A phenylalanine with a tyrosine beside it sat at the middle of the binding site on the target, a PaREP1 family protein from Sulfolobaceae. Around it lay a mostly helical surface with further aromatic side chains, an aliphatic patch, a short loop and a pair of glutamates.

Target sequence: METLNESKKEFYTYFISTSKFYYDLSNTVNSPIVVCEMLYEAINAGIKLLSYYFSLQDKPRTEVVKELSSILGDWVEYYWNLGLTLHYDCYLSGNVDEDDIPLYENQVKDFISRVEEVVFG

Starting minibinder, 91 residues: SRSPEMQKKLPIELPKYIGKALKNKKEAKKLAEEANKAGEEGDDKAAREVAEKFKKLAKKILKQQEKFAKEFKFTAEEMFALRAYIDSLPN

Predicted structure:
């Protein structure tokens, strides 16, 4: 029983460490395209952690986001949609206003803090 | 808690893990410099190539971390402390 609890904590720590790693990388580079993709990956890792935490990991991502938003609040859907903007509009299409990058970084920082509060308290 | 076998192995394997982490930290620094150059030049293709390399590096780092933490039963707290220690070391 104690070993199972440690395995769960290790698993959740792995995913939050992934989110933080990508977020920290985004702060070390000046390329908007690289920043956007790193921030997108930070959001992805956080959503994946939440999906495991609530036993939704086997569902399609759009269903996961809808159910997480119902449980936790609309902020889940908001940050998921930010991730889509970062990946499809910025990273893949090059459509980014460089002045928005600090705003995106602050938003992803807030997202990670919210995920930590849900999972670790 | 760690077995006697784990305790014997740890002084040998911990420096090896730290060595790998420092090598990955240096690679991450190189990739950041490449990303900055691509950004300065407006070279979107080069930027995407660097981003893909960052994603591969991230997967490698996290797999190495997971393997080490499982083998030696490091708690989340211990792994955070170890990562903080490695981050504080000079490149």
């Amino acid at each position: 029983m104690e070993t199972l609890n440690e395995s769960k904590k290790e698993f959740y720590t792995y995913f939050i460490s992934t989110s933080k790693f990508y977020y920290d990388l985004s702060n070390t580079v000046n390329s908007p395209i690289v920043v956007c993709e790193m921030l997108y990956e930070a959001i992805n890792a956080g959503i994946k952690l939440l999906s495991y935490y609530f036993s939704l990991q086997d569902k399609p991502r759009t269903e996961v986001v809808k159910e997480l938003s119902s449980i936790l609040g609309d902020w889940v859907e908001y940050y998921w949609n930010l991730g889509l903007t970062l990946h499809y509009d910025c990273y893949l299409s090059g459509n980014v206003d460089e002045d928005d990058i600090p705003l995106y970084e602050n938003q992803v920082k807030d997202f990670i803090s919210r995920v930590e509060e849900v999972v670790f308290g | 808690s760690r077995s006697p076998e784990m305790q014997k192995k740890l002084p040998i394997e911990l420096p090896k893990y730290i060595g790998k982490a420092l090598k990955n930290k240096k690679e991450a620094k190189k990739l950041a410099e490449e990303a900055n150059k691509a950004g300065e030049e407006g070279d979107d293709k080069a930027a995407r190539e660097v981003a893909e390399k960052f994603k591969k590096l991230a997967k490698k780092i996290l797999k190495q971390q997971e393997k080490f933490a499982k083998e030696f039963k490091f708690t989340a707290e211990e792994m955070f402390a170890l990562r903080a220690y490695i981050d504080s070391l000079p490149n």

All structures and effects on binding described here were computed from a model of the interface, and none was measured.

The starting design, which served as the first baseline, met the target mainly through helix 2. Binder F54 rested on the aliphatic patch, A58 and I61 touched the target's central F21, and K55 formed salt bridges with target E37 and E41. Binder helix 1 reached the loop around target N30, while helix 3 touched target T13. Every substitution below was made in the binder.

Trial 1 combined N36F and E52Y and gave a far poorer predicted binder. In the baseline, N36 on helix 1 hydrogen-bonded to the backbone of target N30, and E52 on helix 2 hydrogen-bonded to target Y91. The variant could not be placed reliably, so its contacts were unknown. A phenylalanine side chain cannot make the bond to the loop, which may have contributed, but the effects of the two substitutions were not separated.

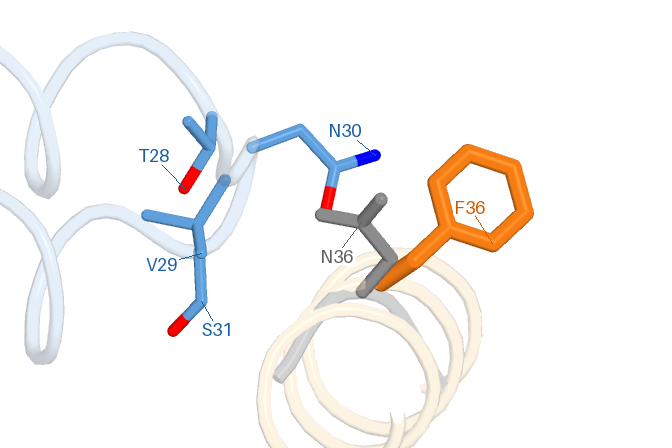
N36F is shown near target T28, V29, N30 and S31, with the old side chain gray, the new one orange and the target residues blue. Here and below, any dashes link polar atoms that lie close in one sampled model; only those that persist from model to model count as bonds in the text.

With R48P and F54D, both on helix 2, trial 2 also produced a much poorer predicted binder. R48 had lain against target Y91 and hydrogen-bonded with it, while F54 had covered target L25, V29, V34 and M38. No dependable arrangement of the complex emerged. Either change could have been responsible, since proline tends to disrupt a helix and aspartate is costly to bury against nonpolar side chains.

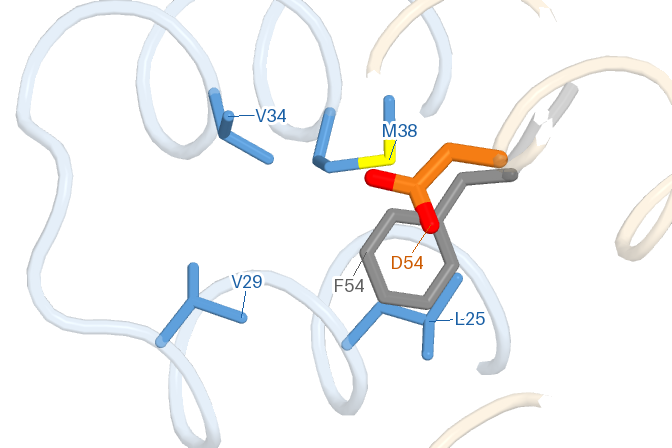
F54D is shown among target L25, V29, V34 and M38, with the variant laid onto the earlier design's pose.

Trial 3 introduced A47G and A51L on helix 2, and the predicted binder was again far poorer. A47 had touched target I33, and A51 had fitted against target V34, E37 and Y91. The variant's position was too uncertain to assign new contacts. Glycine may have loosened the helix, or leucine may have been crowded by its neighbours in this particular design.

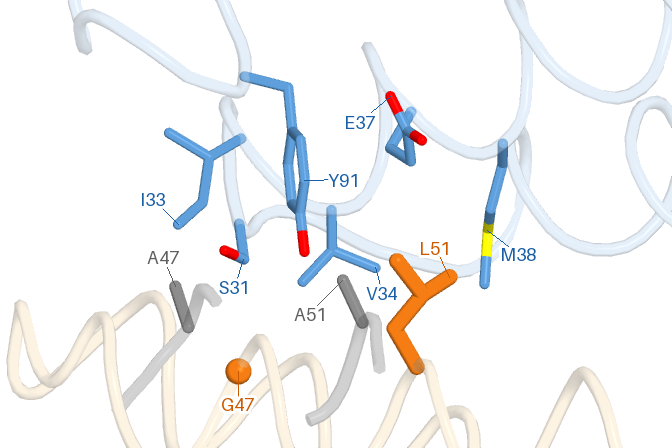
A51L and A47G are shown with target S31, I33, V34, E37, M38 and Y91.

E66M, in trial 4, made a better predicted binder and entered the baseline. Both side chains lay against target Y14 from the later part of helix 2, but methionine probably offered the ring a more suitable nonpolar surface than a charged carboxylate did. Elsewhere, binder L57 came into contact with target F21.

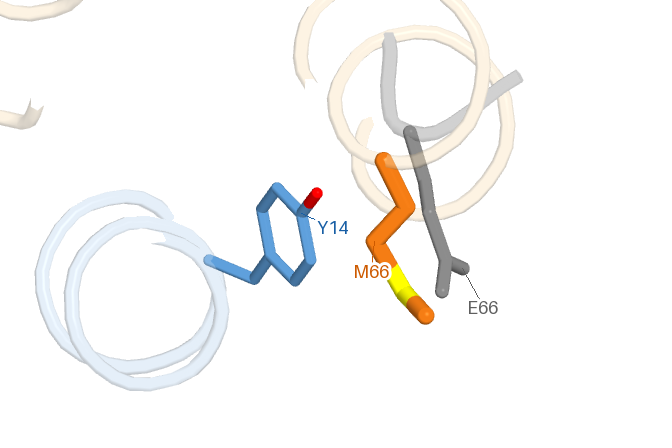
E66M is shown beside target Y14.

Trial 5 tested N36H alone, which yielded a poorer predicted binder and was dropped. Histidine still touched target N30 and hydrogen-bonded to it, but the bond to that residue's backbone was gone, as was the contact of binder L57 with target F21. The small amide of asparagine seemed to fit the loop's main chain better.

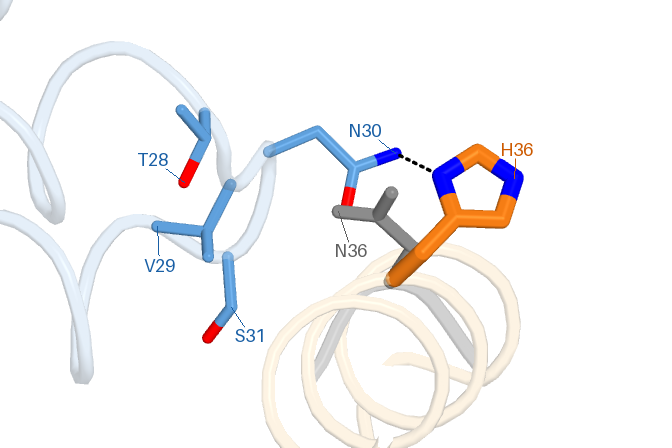
N36H is shown next to target T28, V29, N30 and S31.

In trial 6, F54I gave a better predicted binder and was carried forward. Isoleucine kept the contacts with target L25 and M38 while giving up V29 and V34. Binder A28 now reached target F21, and binder L57 lost touch with it. A smaller, still hydrophobic side chain may have let the helices settle more comfortably, even though it covered less of the patch.

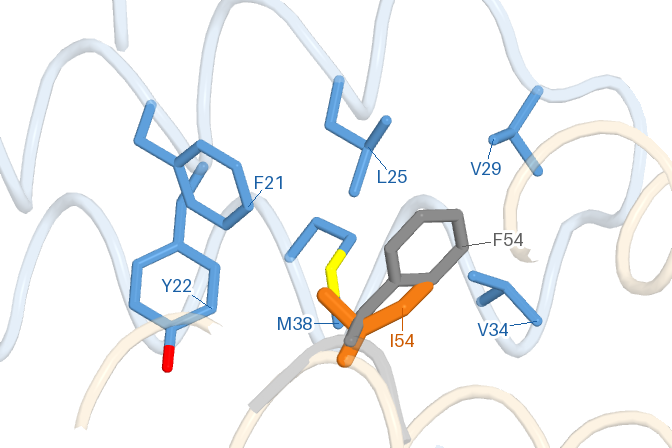
F54I is shown among target F21, Y22, L25, V29, V34 and M38.

Trial 7 paired L62F with A69G on helix 2, and the result, a better predicted binder, became the baseline. L62 had touched target Y14, whereas F62 reached both Y14 and F15. A69 had also rested on target Y14, but glycine only grazed it and E10. Binder L57 regained target F21, binder K70 made a backbone hydrogen bond with target E10, and binder F80 reached target F120. Broader aromatic packing was a plausible reason, although neither substitution was tested alone.

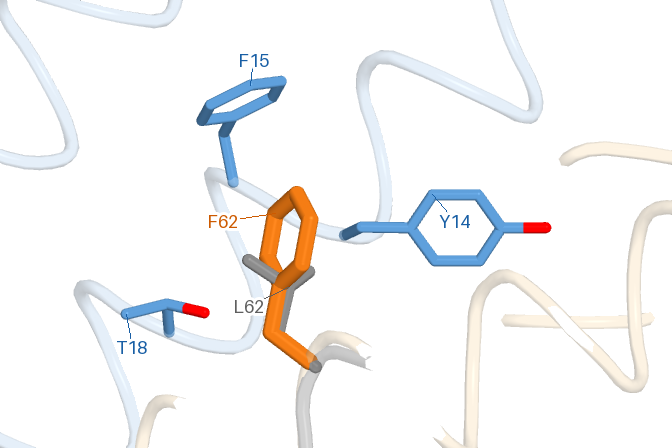
L62F is shown with target Y14, F15 and T18.

I54M, in trial 8, left the design about as good a predicted binder as before, so isoleucine stayed. In this baseline I54 touched target F21, Y22, L25 and M38. Methionine kept L25 and M38 but exchanged the aromatic pair for target V34, which binder A51 also picked up. The patch appeared to accept either of these nonaromatic, hydrophobic side chains.

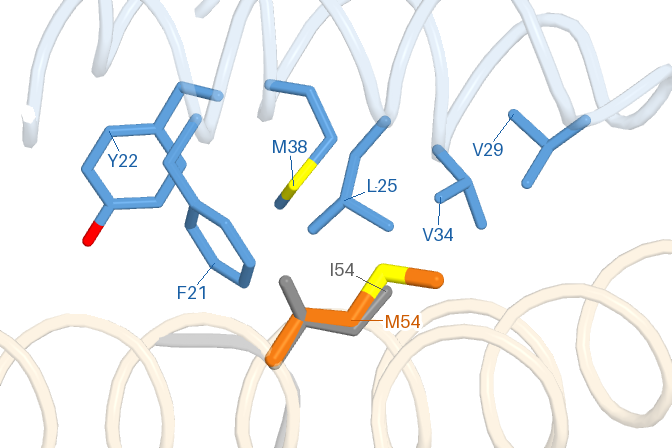
I54M is shown among target F21, Y22, L25, V29, V34 and M38.

Trial 9 brought A51L and K55I together, and the predicted binder was essentially unchanged. Leucine added target V34 to alanine's contacts with E37 and Y91. Isoleucine at 55 still touched target Y22 but lost the salt bridges to E37 and E41, while binder A28 and A32 gained target L25. New nonpolar packing may have offset the lost charge pairs. Neither substitution was kept, but leucine evidently could fit at position 51 in this setting.

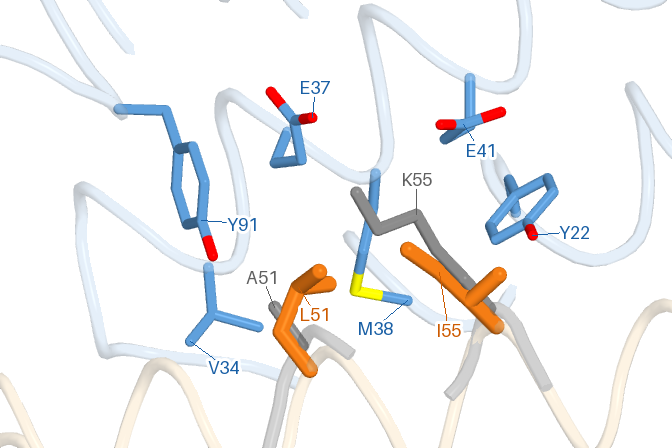
K55I and A51L are shown with target Y22, V34, E37, M38, E41 and Y91.

Q65L and F80M made a poorer predicted binder in trial 10. Q65 on helix 2 had rested against target Y14, whereas leucine found no lasting partner on the target. On helix 3, F80 had spanned target T13, I16 and F120, and methionine retained only T13. Binder F62 gained target S17, T18 and F21, but this apparently did not make up for packing lost at the substituted positions and elsewhere on helix 2.

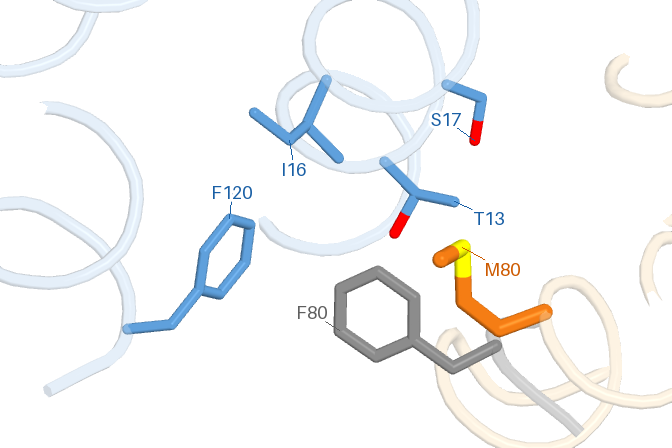
F80M is shown near target T13, I16, S17 and F120.

Trial 11, with P4L and E52K, gave a comparable predicted binder, and the baseline stood. Position 4 on helix 1 had no consistent contact with the target in either form. Lysine at 52 removed a negative charge close to target E37, but it only brushed target Y91, to which glutamate had hydrogen-bonded. Binder R48 also lost a backbone hydrogen bond with Y91. Relief of the repulsion and loss of the bonds may have cancelled.

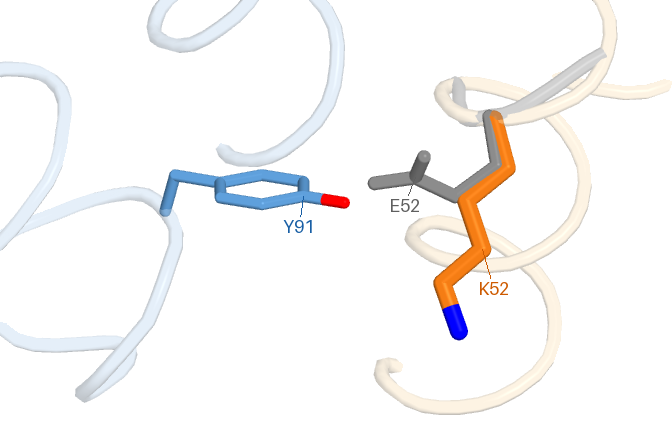
E52K is shown beside target Y91.

The single substitution L57Y in trial 12 resulted in a far poorer predicted binder. Leucine had leaned on target F21 from helix 2, but tyrosine held no stable contact with the target. Its neighbours changed too: binder I54 lost target Y22, binder I61 lost target F21, and binder F62 traded target F15 for S17, T18 and F21. The larger ring probably fitted badly and disturbed the seating of the helix.

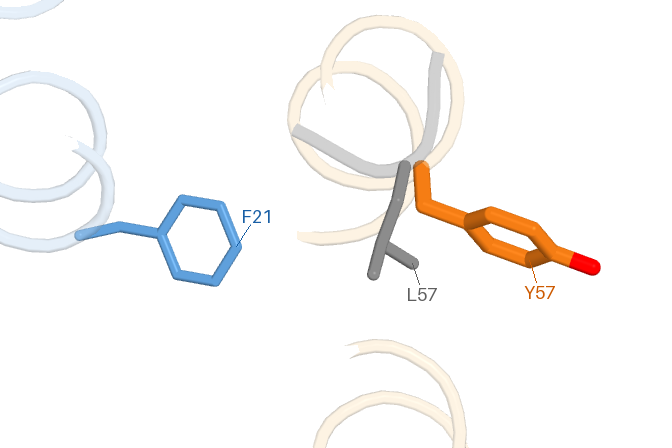
L57Y is shown beside target F21.

Trial 13 tested Q65S, which made neither a clearly better nor a clearly poorer predicted binder and was not adopted. Serine touched target Y14 as glutamine had, suggesting that a short polar side chain was enough there.

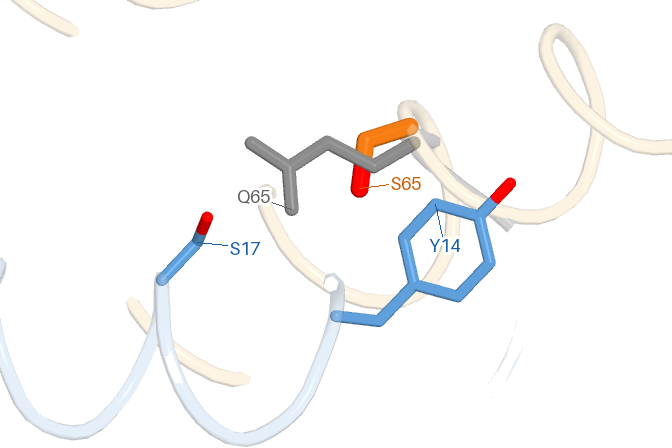
Q65S is shown with target Y14 and S17.

In trial 14, A32F and N36R on helix 1 produced a much poorer predicted binder. A32 had only skimmed target L25, T28 and V29, while phenylalanine packed against L25. N36 had hydrogen-bonded to the backbones of target T28 and N30, and arginine kept only the bond to T28, though it still touched N30. Binder A28, A51 and I54 lost target F21, E37 and Y22, respectively. Added bulk at one or both positions may have displaced the binder.

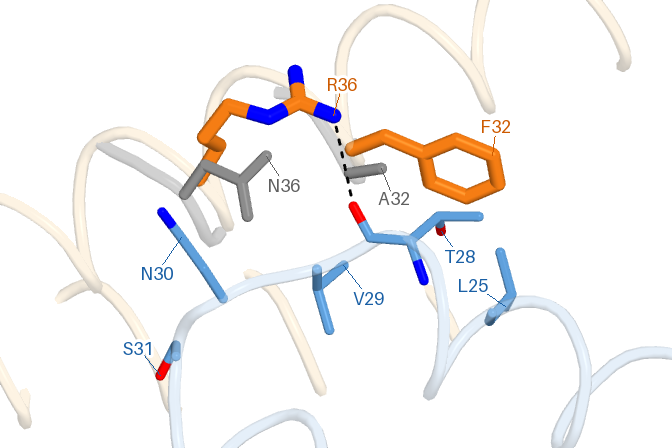
N36R and A32F are shown with target L25, T28, V29, N30 and S31.

Trial 15 combined Q65Y with F80Q and was a poorer predicted binder than the baseline. Tyrosine at 65 touched target T13 instead of Y14, and glutamine at 80 kept target T13 but lost I16 and F120. As in trial 10, binder R48, I54 and L57 also shed contacts. The resemblance suggested a role for the ring of F80, although position 65 changed both times.

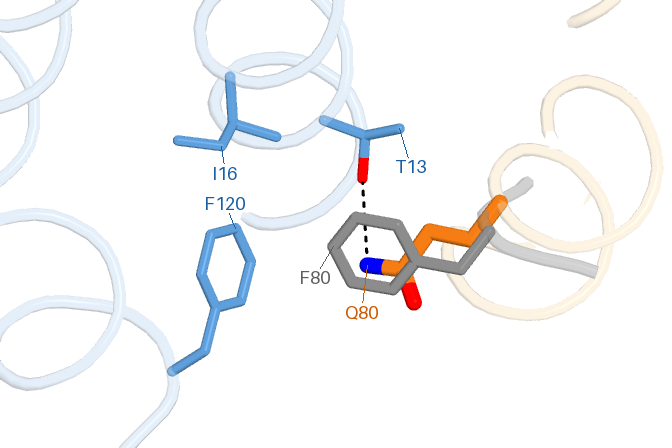
F80Q is shown near target T13, I16 and F120.

K70Q, in trial 16, gave a predicted binder about equal to the baseline and was not retained. The backbone hydrogen bond between K70, late in helix 2, and target E10 gave way to glancing contacts with target E10, F11 and Y14. That bond therefore seemed to contribute little.

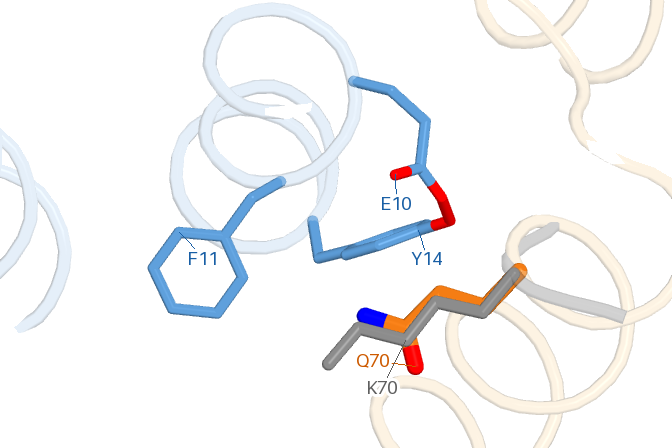
K70Q is shown with target E10, F11 and Y14.

The best design overall was the baseline set in trial 7. It carried F54I, L62F, E66M and A69G, had a confidently modelled interface, and was a far better predicted binder than the start.

Final sequence: SRSPEMQKKLPIELPKYIGKALKNKKEAKKLAEEANKAGEEGDDKAAREVAEKIKKLAKKIFKQQMKFGKEFKFTAEEMFALRAYIDSLPN

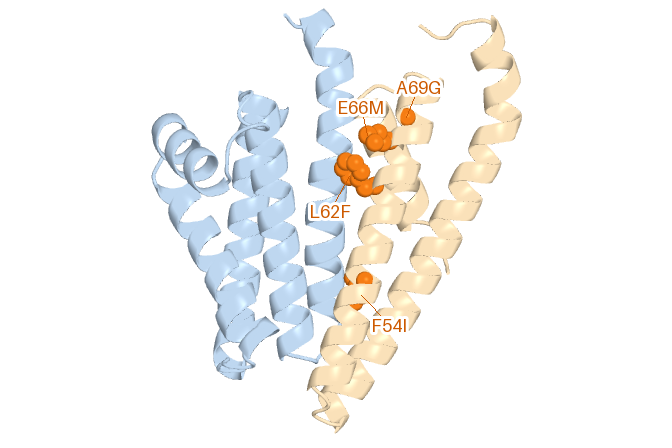
The whole final complex is shown with the target pale blue, the binder pale orange and the side chains that differ from the start as orange spheres.

For this target, the predictions favored a well-fitted hydrophobic face on binder helix 2. That meant isoleucine or methionine at 54 against target L25 and M38, binder L57, A58 and I61 around target F21, and methionine at 66 against target F11 and Y14. Phenylalanine at 62, against target Y14 and F15, was favored together with glycine at 69. At the edges, the preferred designs kept asparagine at 36 for the backbone of the target's loop, arginine at 48 for target Y91, and phenylalanine at 80 for target I16 and F120, although the evidence for the last two came only from paired substitutions.

The predictions tolerated lysine at 52, serine at 65, glutamine at 70 and, alongside A51L, the loss of the K55 salt bridges. They went against tyrosine at 57 and every variant with a larger residue at 36. They also disfavored the pairs that put proline at 48 with a charge at 54, or glycine at 47 with leucine at 51.